Interviewer: The target is an acyl carrier protein from Streptomyces: MTSSAAPLTTTEGIQTWLRARVSHYVNIPVEQIRIDVRLTDYGMDSLAALTFSGEIEDEYGIEVPATMAWDHPTIVAISVLLRRRIDDAATAS

The starting nanobody, numbered sequentially along its chain, is: QVQLQESGGGLVQPGGSLRLSCAASGSISSLLGIGWYRQPPGKQREWVATITFLDETLYADSVKGRFAISRDNAKNTVYLQMNDLKPEDTAVYYCNADDNSDESWGQGTQVTVSS

Structure prediction before any mutation:
């Protein structure tokens, strides 16, 4: 269950959450997780990427493809995509 | 916050092309993402395309393969090349810049696709 109100939809807020989850999967301190580095450069494997996609769906209440981390290999790309999908879901009538 | 000015909108026939420009008042090279949203008549604003500071391009499914986003950091300008335009692409197109914790929006440029 998410502990926040509906996502604030800022890319910074999404990036903060993503950095924490990537830090967990790759076992690198969160302060060393950069938004402009490929996740595979941190050693993120395909199982972790699938689990990460599932966590994103659960946290933000949206659907994301299982291949998201391959198609969008940095936190910046993922956060921009997620913000857009969250905005679209919030404004869907 | 950066100020954004769109241009290049107009009236075009179905199947035609337009190129939109978004000129920024400052450097765009470090913005997390800059791109385009659109608001069709009587509908809610929807995302179109974004380019990140790493030149990663992202597109909505409805425009993928027809639209191409690019940027020129020396001119602080982002472009949207729109090909194979359809009546459903009719909308006001807004430039949007994502600067860490905040957003900037342009005033919009009208694109009308009609025979």

Designer: All structures and binding effects here are computed predictions, with no experimental measurements behind them.

Interviewer: The first variant makes L32Y and T52F in the binder. What do the original residues touch, and what happens?

Designer: L32, in CDR1, rests against target T11, and T52, in CDR2, against target V76. The variant ranks lower than the start, which remains the running best. No reliable binding arrangement emerges, so I can only suggest that one or both rings are too bulky for these sites.

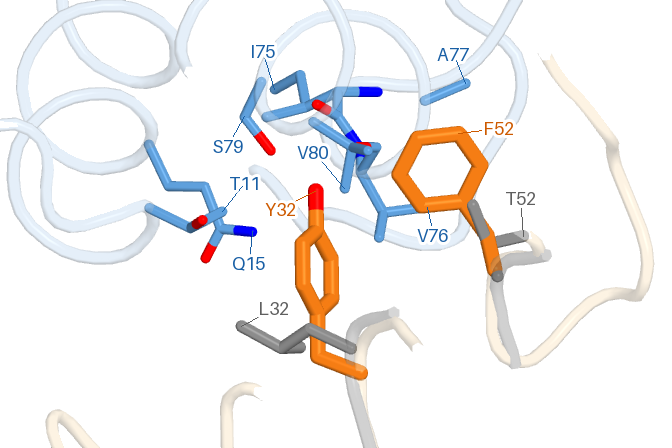
L32Y and T52F overlaid on the earlier pose near target T11, V76 and V80, with old side chains gray, new ones orange and target residues blue. These views use one predicted model apiece and draw its polar contacts as dashes; the text goes by what most predictions agree on, which may be fewer bonds.

Interviewer: What about S101I in the binder's CDR3?

Designer: S101 only grazes target E12. Predicted affinity is essentially unchanged, and serine stays. Isoleucine finds no lasting contact, so its extra hydrophobic surface probably goes unused.

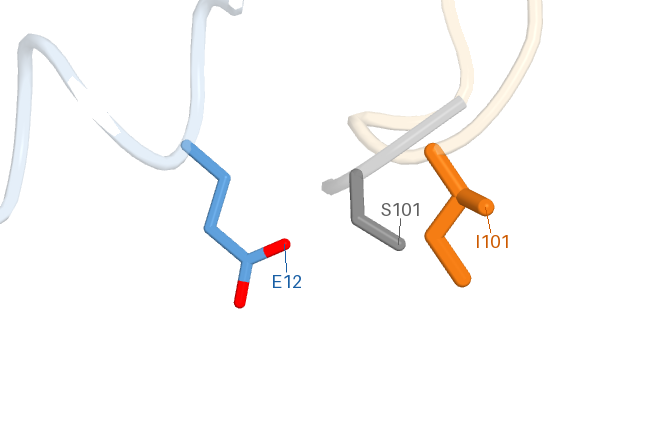
S101I beside target E12.

Interviewer: And N96Q with N100H, in the same loop?

Designer: N96 has no stable partner on the target, while N100 makes a backbone-to-backbone hydrogen bond with target E12. This is a poorer predicted binder, so neither replacement is kept. Its placement is uncertain, leaving no contacts to explain the result.

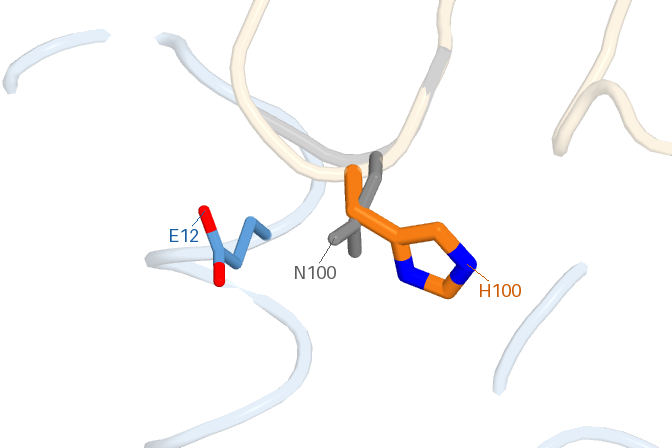
N100H overlaid on the earlier pose beside target E12.

Interviewer: How do L32I and F53M fare?

Designer: Binder L32 touches target T11, and F53, in CDR2, lies against target D36 and V76. The pair comes out ahead in the prediction and becomes the running best. I32 keeps T11 and also reaches V76, while M53 keeps V76 and leaves D36. Aliphatic side chains may fit better around that valine, but I cannot separate their contributions.

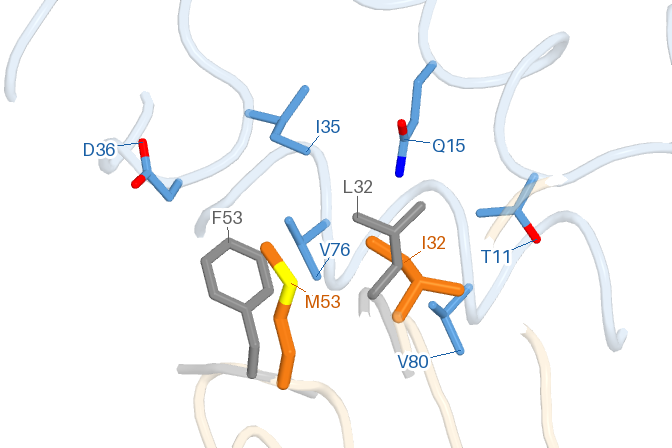
L32I and F53M with target T11, D36 and V76.

Interviewer: What happens with I32L and N100G?

Designer: Binder I32 contacts target T11 and V76, and N100 leans on target E12 and hydrogen-bonds to its backbone. Predicted affinity rises sharply, and both replacements join M53 in the running best. The restored leucine touches only T11, while G100 makes backbone hydrogen bonds with both T11 and E12. Glycine allows backbone angles that other residues resist, which may let CDR3 settle against the start of this target helix. That is an inference, since position 32 changes too.

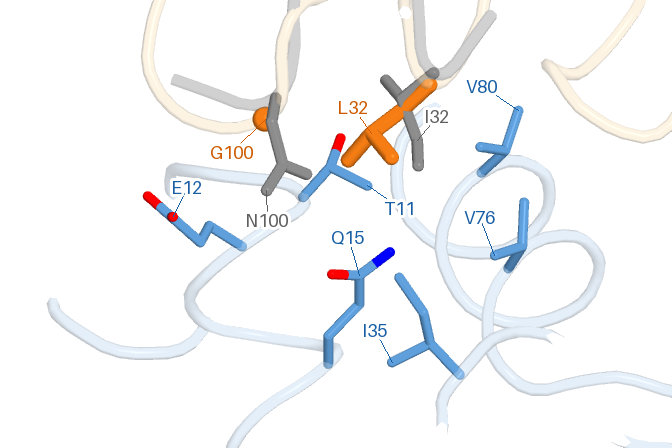
N100G and I32L with target T11, E12 and V76.

Interviewer: What do D98L and G100E do in CDR3?

Designer: Binder D98 hydrogen-bonds to target T11 and lies against target R84, forming a salt bridge, while G100 holds the backbone of T11 and E12. The variant ranks lower and is dropped. The nanobody docks differently, with L98 on target A77 and V80 and the E100 backbone bonded to target H72. Losing the loop's polar anchors may explain the move.

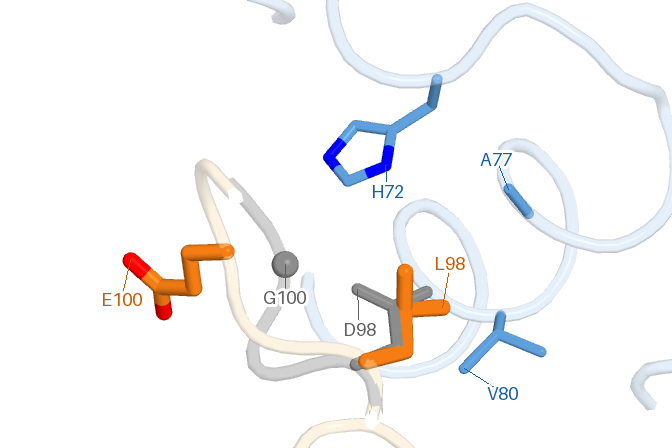
D98L and G100E near target H72, A77 and V80, with the old binder overlaid on the new pose.

Interviewer: And G33K together with L58E?

Designer: G33, in the binder's CDR1, just brushes target V80 and R84. L58, in CDR2, covers target H72, V80 and L81. The pair is expected to reduce affinity greatly, so the running best stands. There is no dependable pose, but burying charges against valine and leucine is usually costly, and lysine might also repel R84.

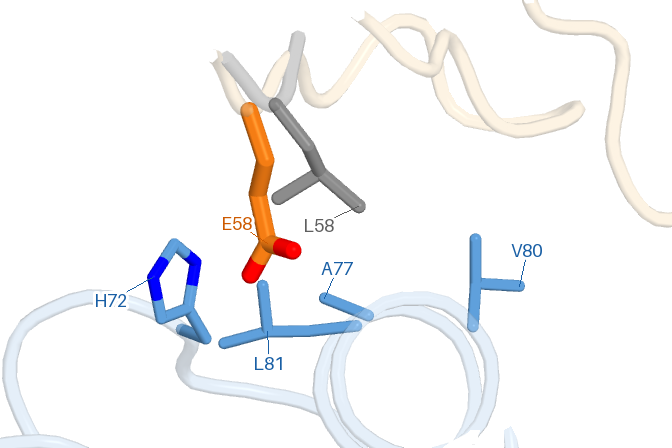
L58E overlaid on the earlier pose near target H72, V80 and L81.

Interviewer: How about G33E with L54Y?

Designer: Binder G33 again has only glancing contact with V80 and R84, while L54, in CDR2, sits against target D36, T74 and V76. This variant comes out far behind in the prediction and is set aside. It cannot be placed with confidence. With both charges faring badly at 33, space may be limiting, although each comes with a second replacement that could be responsible.

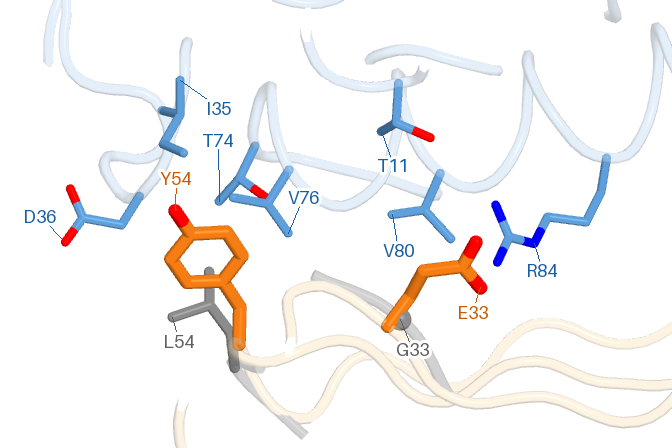
L54Y and G33E overlaid on the earlier pose near target D36, T74, V76, V80 and R84.

Interviewer: What does M53Y do alone?

Designer: In the running best, M53 nestles against target I35 and V76. Predicted affinity falls steeply, so methionine stays. The binder adopts another pose, where Y53 lies on target R84 and hydrogen-bonds to D87 and the R83 backbone. The starting phenylalanine is accommodated beside V76, so a ring alone is an unlikely explanation. Tyrosine's hydroxyl may suit that nonpolar patch poorly.

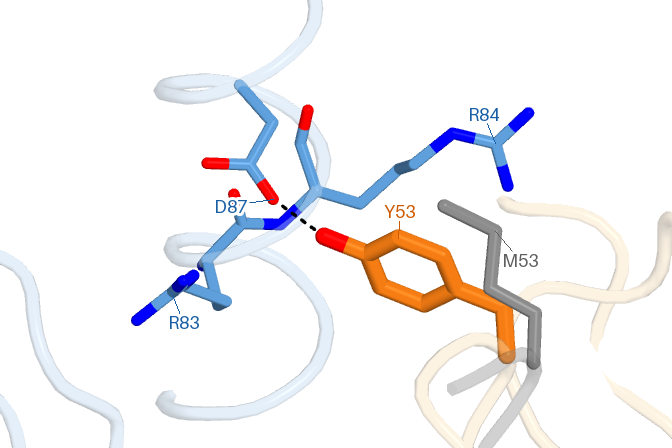
M53Y near target R83, R84 and D87, with the old binder overlaid on the new pose.

Interviewer: What does S101I do on the present running best?

Designer: Binder S101 now skims target T10 and E12. The variant ranks about level and is not adopted. I101 does rest against E12, but binder E103 loses its salt bridge with target R83, so a gain and a loss may cancel.

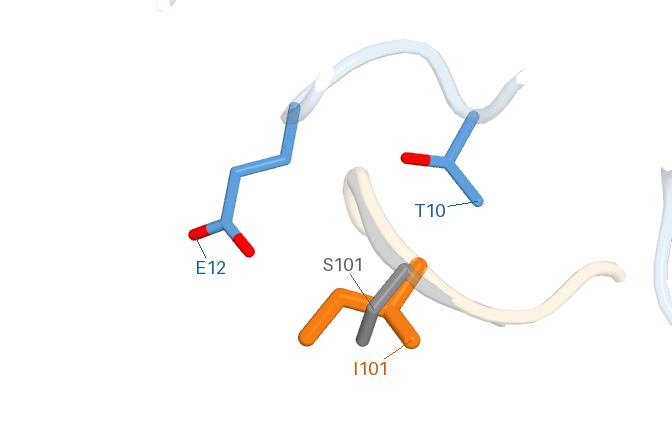
S101I with target T10 and E12.

Interviewer: And T52I with G100M?

Designer: Binder T52 contacts target V76 and V80, and G100 bonds to the backbone of target T11 and E12. The result is a much poorer predicted binder, and neither replacement carries forward. No trustworthy pose is available. Isoleucine might crowd the valines, or methionine might disfavor a turn that glycine allows.

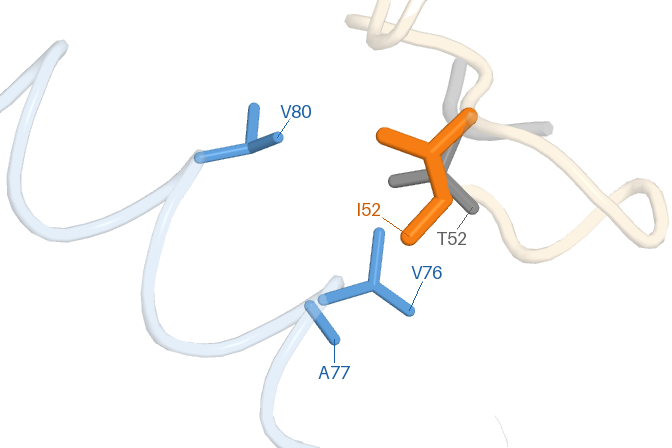
T52I with target V76, A77 and V80.

Interviewer: What happens with D98L by itself?

Designer: Binder D98 links target T11 and R84 through its hydrogen bond and salt bridge. The variant ranks far lower, so aspartate stays. Leucine hardly reaches T11, R83 or R84. Binder G100 also loses both backbone bonds, and binder T50 loses its hydrogen bond to R84. New contacts from binder L32 to target V80, and from binder Y37 and E103 to R84, do not compensate. This isolates the importance of D98, which probably both pairs with the arginine and positions the surrounding loop.

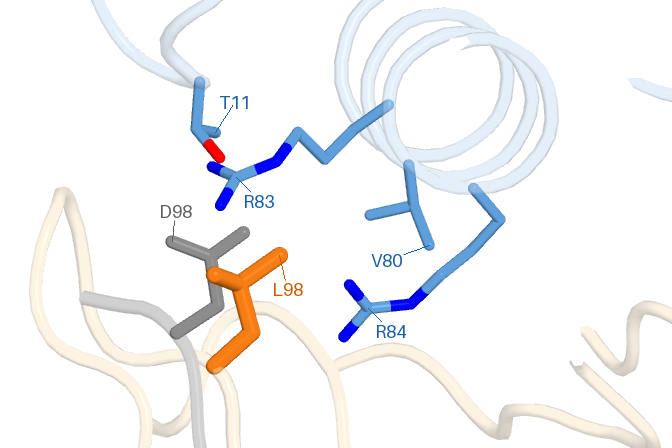
D98L with target T11, V80, R83 and R84.

Interviewer: How do G33A and S101T compare with the running best?

Designer: Both original residues touch lightly, G33 at target V80 and R84, and S101 at target T10 and E12. Predicted affinity falls a long way, and the pair is discarded. A33 now presses on V80 and T101 on E12, while the binder's framework W47 loses contact with target L81. Even an added methyl group at 33 might nudge the helix away from the framework, though that replacement is not isolated.

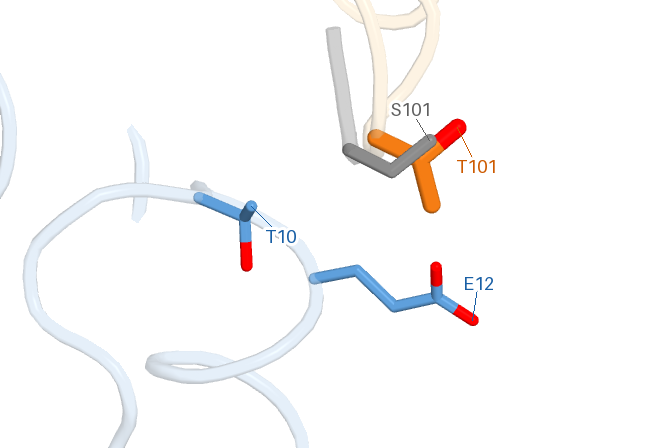
S101T with target T10 and E12.

Interviewer: What about G100R and S101D?

Designer: Binder G100 supplies the backbone bonds to target T11 and E12, with S101 at the fringe of T10 and E12. This variant comes out well behind in the prediction and is not kept. Its pose is unresolved. Losing glycine could strain the loop, and aspartate could repel E12.

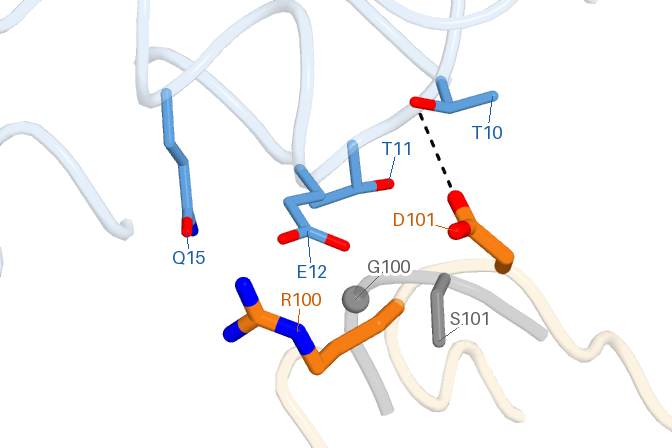
G100R and S101D with target T10, T11, E12 and Q15.

Interviewer: And E103Y, further along CDR3?

Designer: Binder E103 forms a salt bridge with target R83 but also sits near the negatively charged target D87. The replacement is expected to enhance affinity and enters the running best. Y103 lies across R83, R84 and D87, hydrogen-bonding to the latter two. Relief from repulsion, together with a broad ring against the arginine side chains, probably outweighs the lost salt bridge.

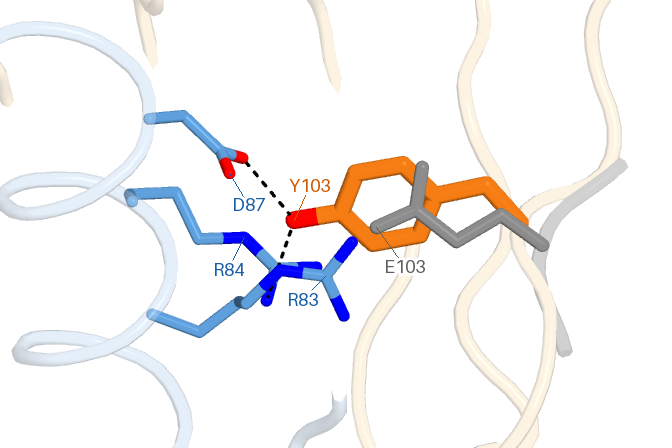
E103Y with target R83, R84 and D87.

Interviewer: What comes of L32K with G100D?

Designer: Binder L32 rests on target T11, and G100 bonds to the T11 and E12 backbone. The variant ranks much lower, leaving the running best unchanged. K32 still touches T11. D100 keeps the backbone bond to T11 and gains one to target R83, but loses the bond to E12 and brings a negative charge beside that glutamate. Binder D98 gains a salt bridge to R83 and stops lying against R84. Repulsion from E12 is a plausible cause, though lysine may contribute.

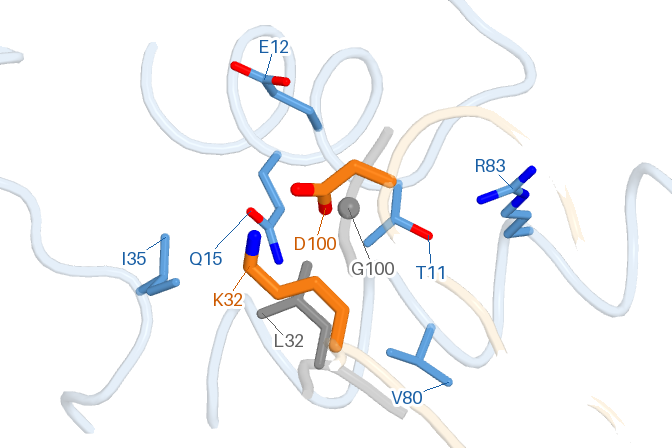
L32K and G100D with target T11, E12 and R83.

Interviewer: How do L54Y and D98N fare together?

Designer: Binder L54 covers target D36, T74 and V76, while D98 engages target T11 and R84. This is a far poorer predicted binder, and both original residues stay. The pose shifts, putting Y54 against target R83 and D87, with a hydrogen bond to D87, and leaving N98 scarcely touching target H72. Asparagine resembles aspartate in shape but cannot form a salt bridge. That fits a need for charge at 98, although L54Y could also be responsible.

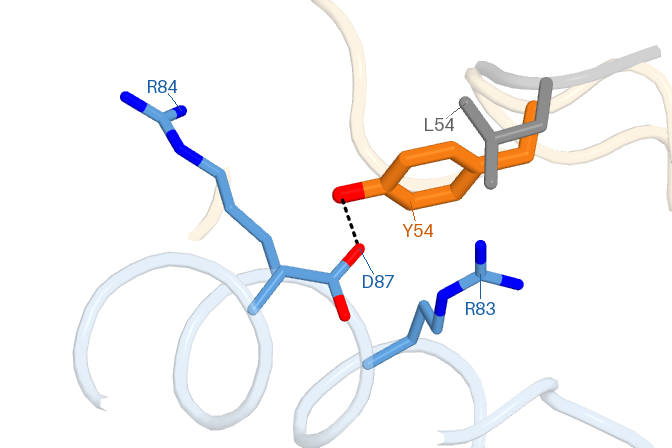
L54Y near target R83, R84 and D87, with the old binder overlaid on the new pose.

Interviewer: And S101T with Y103E?

Designer: Binder S101 now hydrogen-bonds to target E12, and Y103 spans target R83, R84 and D87. Predicted affinity falls, so the running best holds. T101 touches E12 without the hydrogen bond, and E103 regains both the R83 salt bridge and its unfavorable closeness to D87. Undoing E103Y could account for the fall, leaving threonine's share unclear.

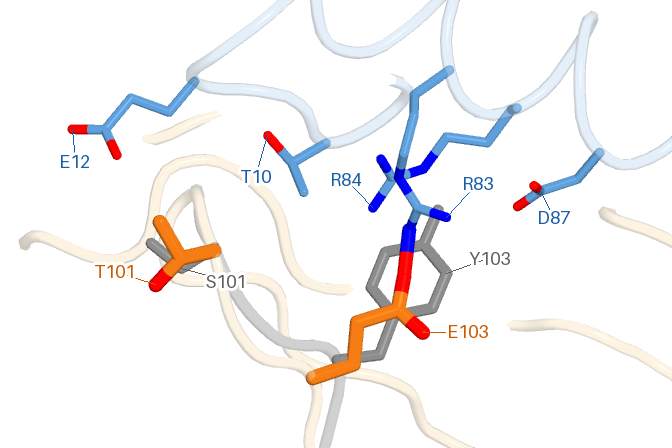
Y103E and S101T with target E12, R83, R84 and D87.

Interviewer: Which design is best overall?

Designer: The one carrying F53M, N100G and E103Y. It ranks far higher than the start and has a confidently predicted interface. Its sequence is: QVQLQESGGGLVQPGGSLRLSCAASGSISSLLGIGWYRQPPGKQREWVATITMLDETLYADSVKGRFAISRDNAKNTVYLQMNDLKPEDTAVYYCNADDGSDYSWGQGTQVTVSS

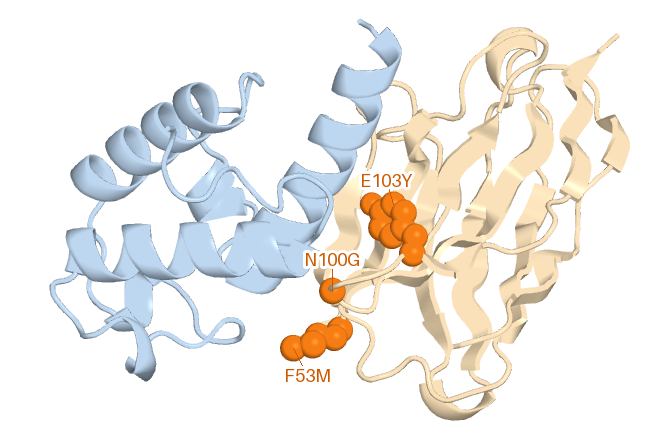
The whole final complex, with the target pale blue, the binder pale orange and side chains that differ from the start as orange spheres.

Interviewer: What does this target want from a binder?

Designer: The predictions favor moderately sized, uncharged side chains over target V76, V80 and L81, supplied by binder T50, T52, M53, L54 and L58. Framework W47 extends that cover over L81 and R84, and binder L32 rests on target T11. In CDR3, they favor aspartate at 98 to link T11 and R84, glycine at 100 for backbone bonds to T11 and E12, and tyrosine at 103 across R83, R84 and D87. Position 101 accepts isoleucine without predicted benefit.

Single replacements argue against leucine at 98, tyrosine at 53 and glutamate at 103. Paired replacements suggest, less firmly, avoiding any side chain at 33 or 100, extra bulk at 52 or 54, and charge at 32 or 58. In these predictions, new contacts do not pay when they come at the cost of the established pose or the CDR3 backbone bonds.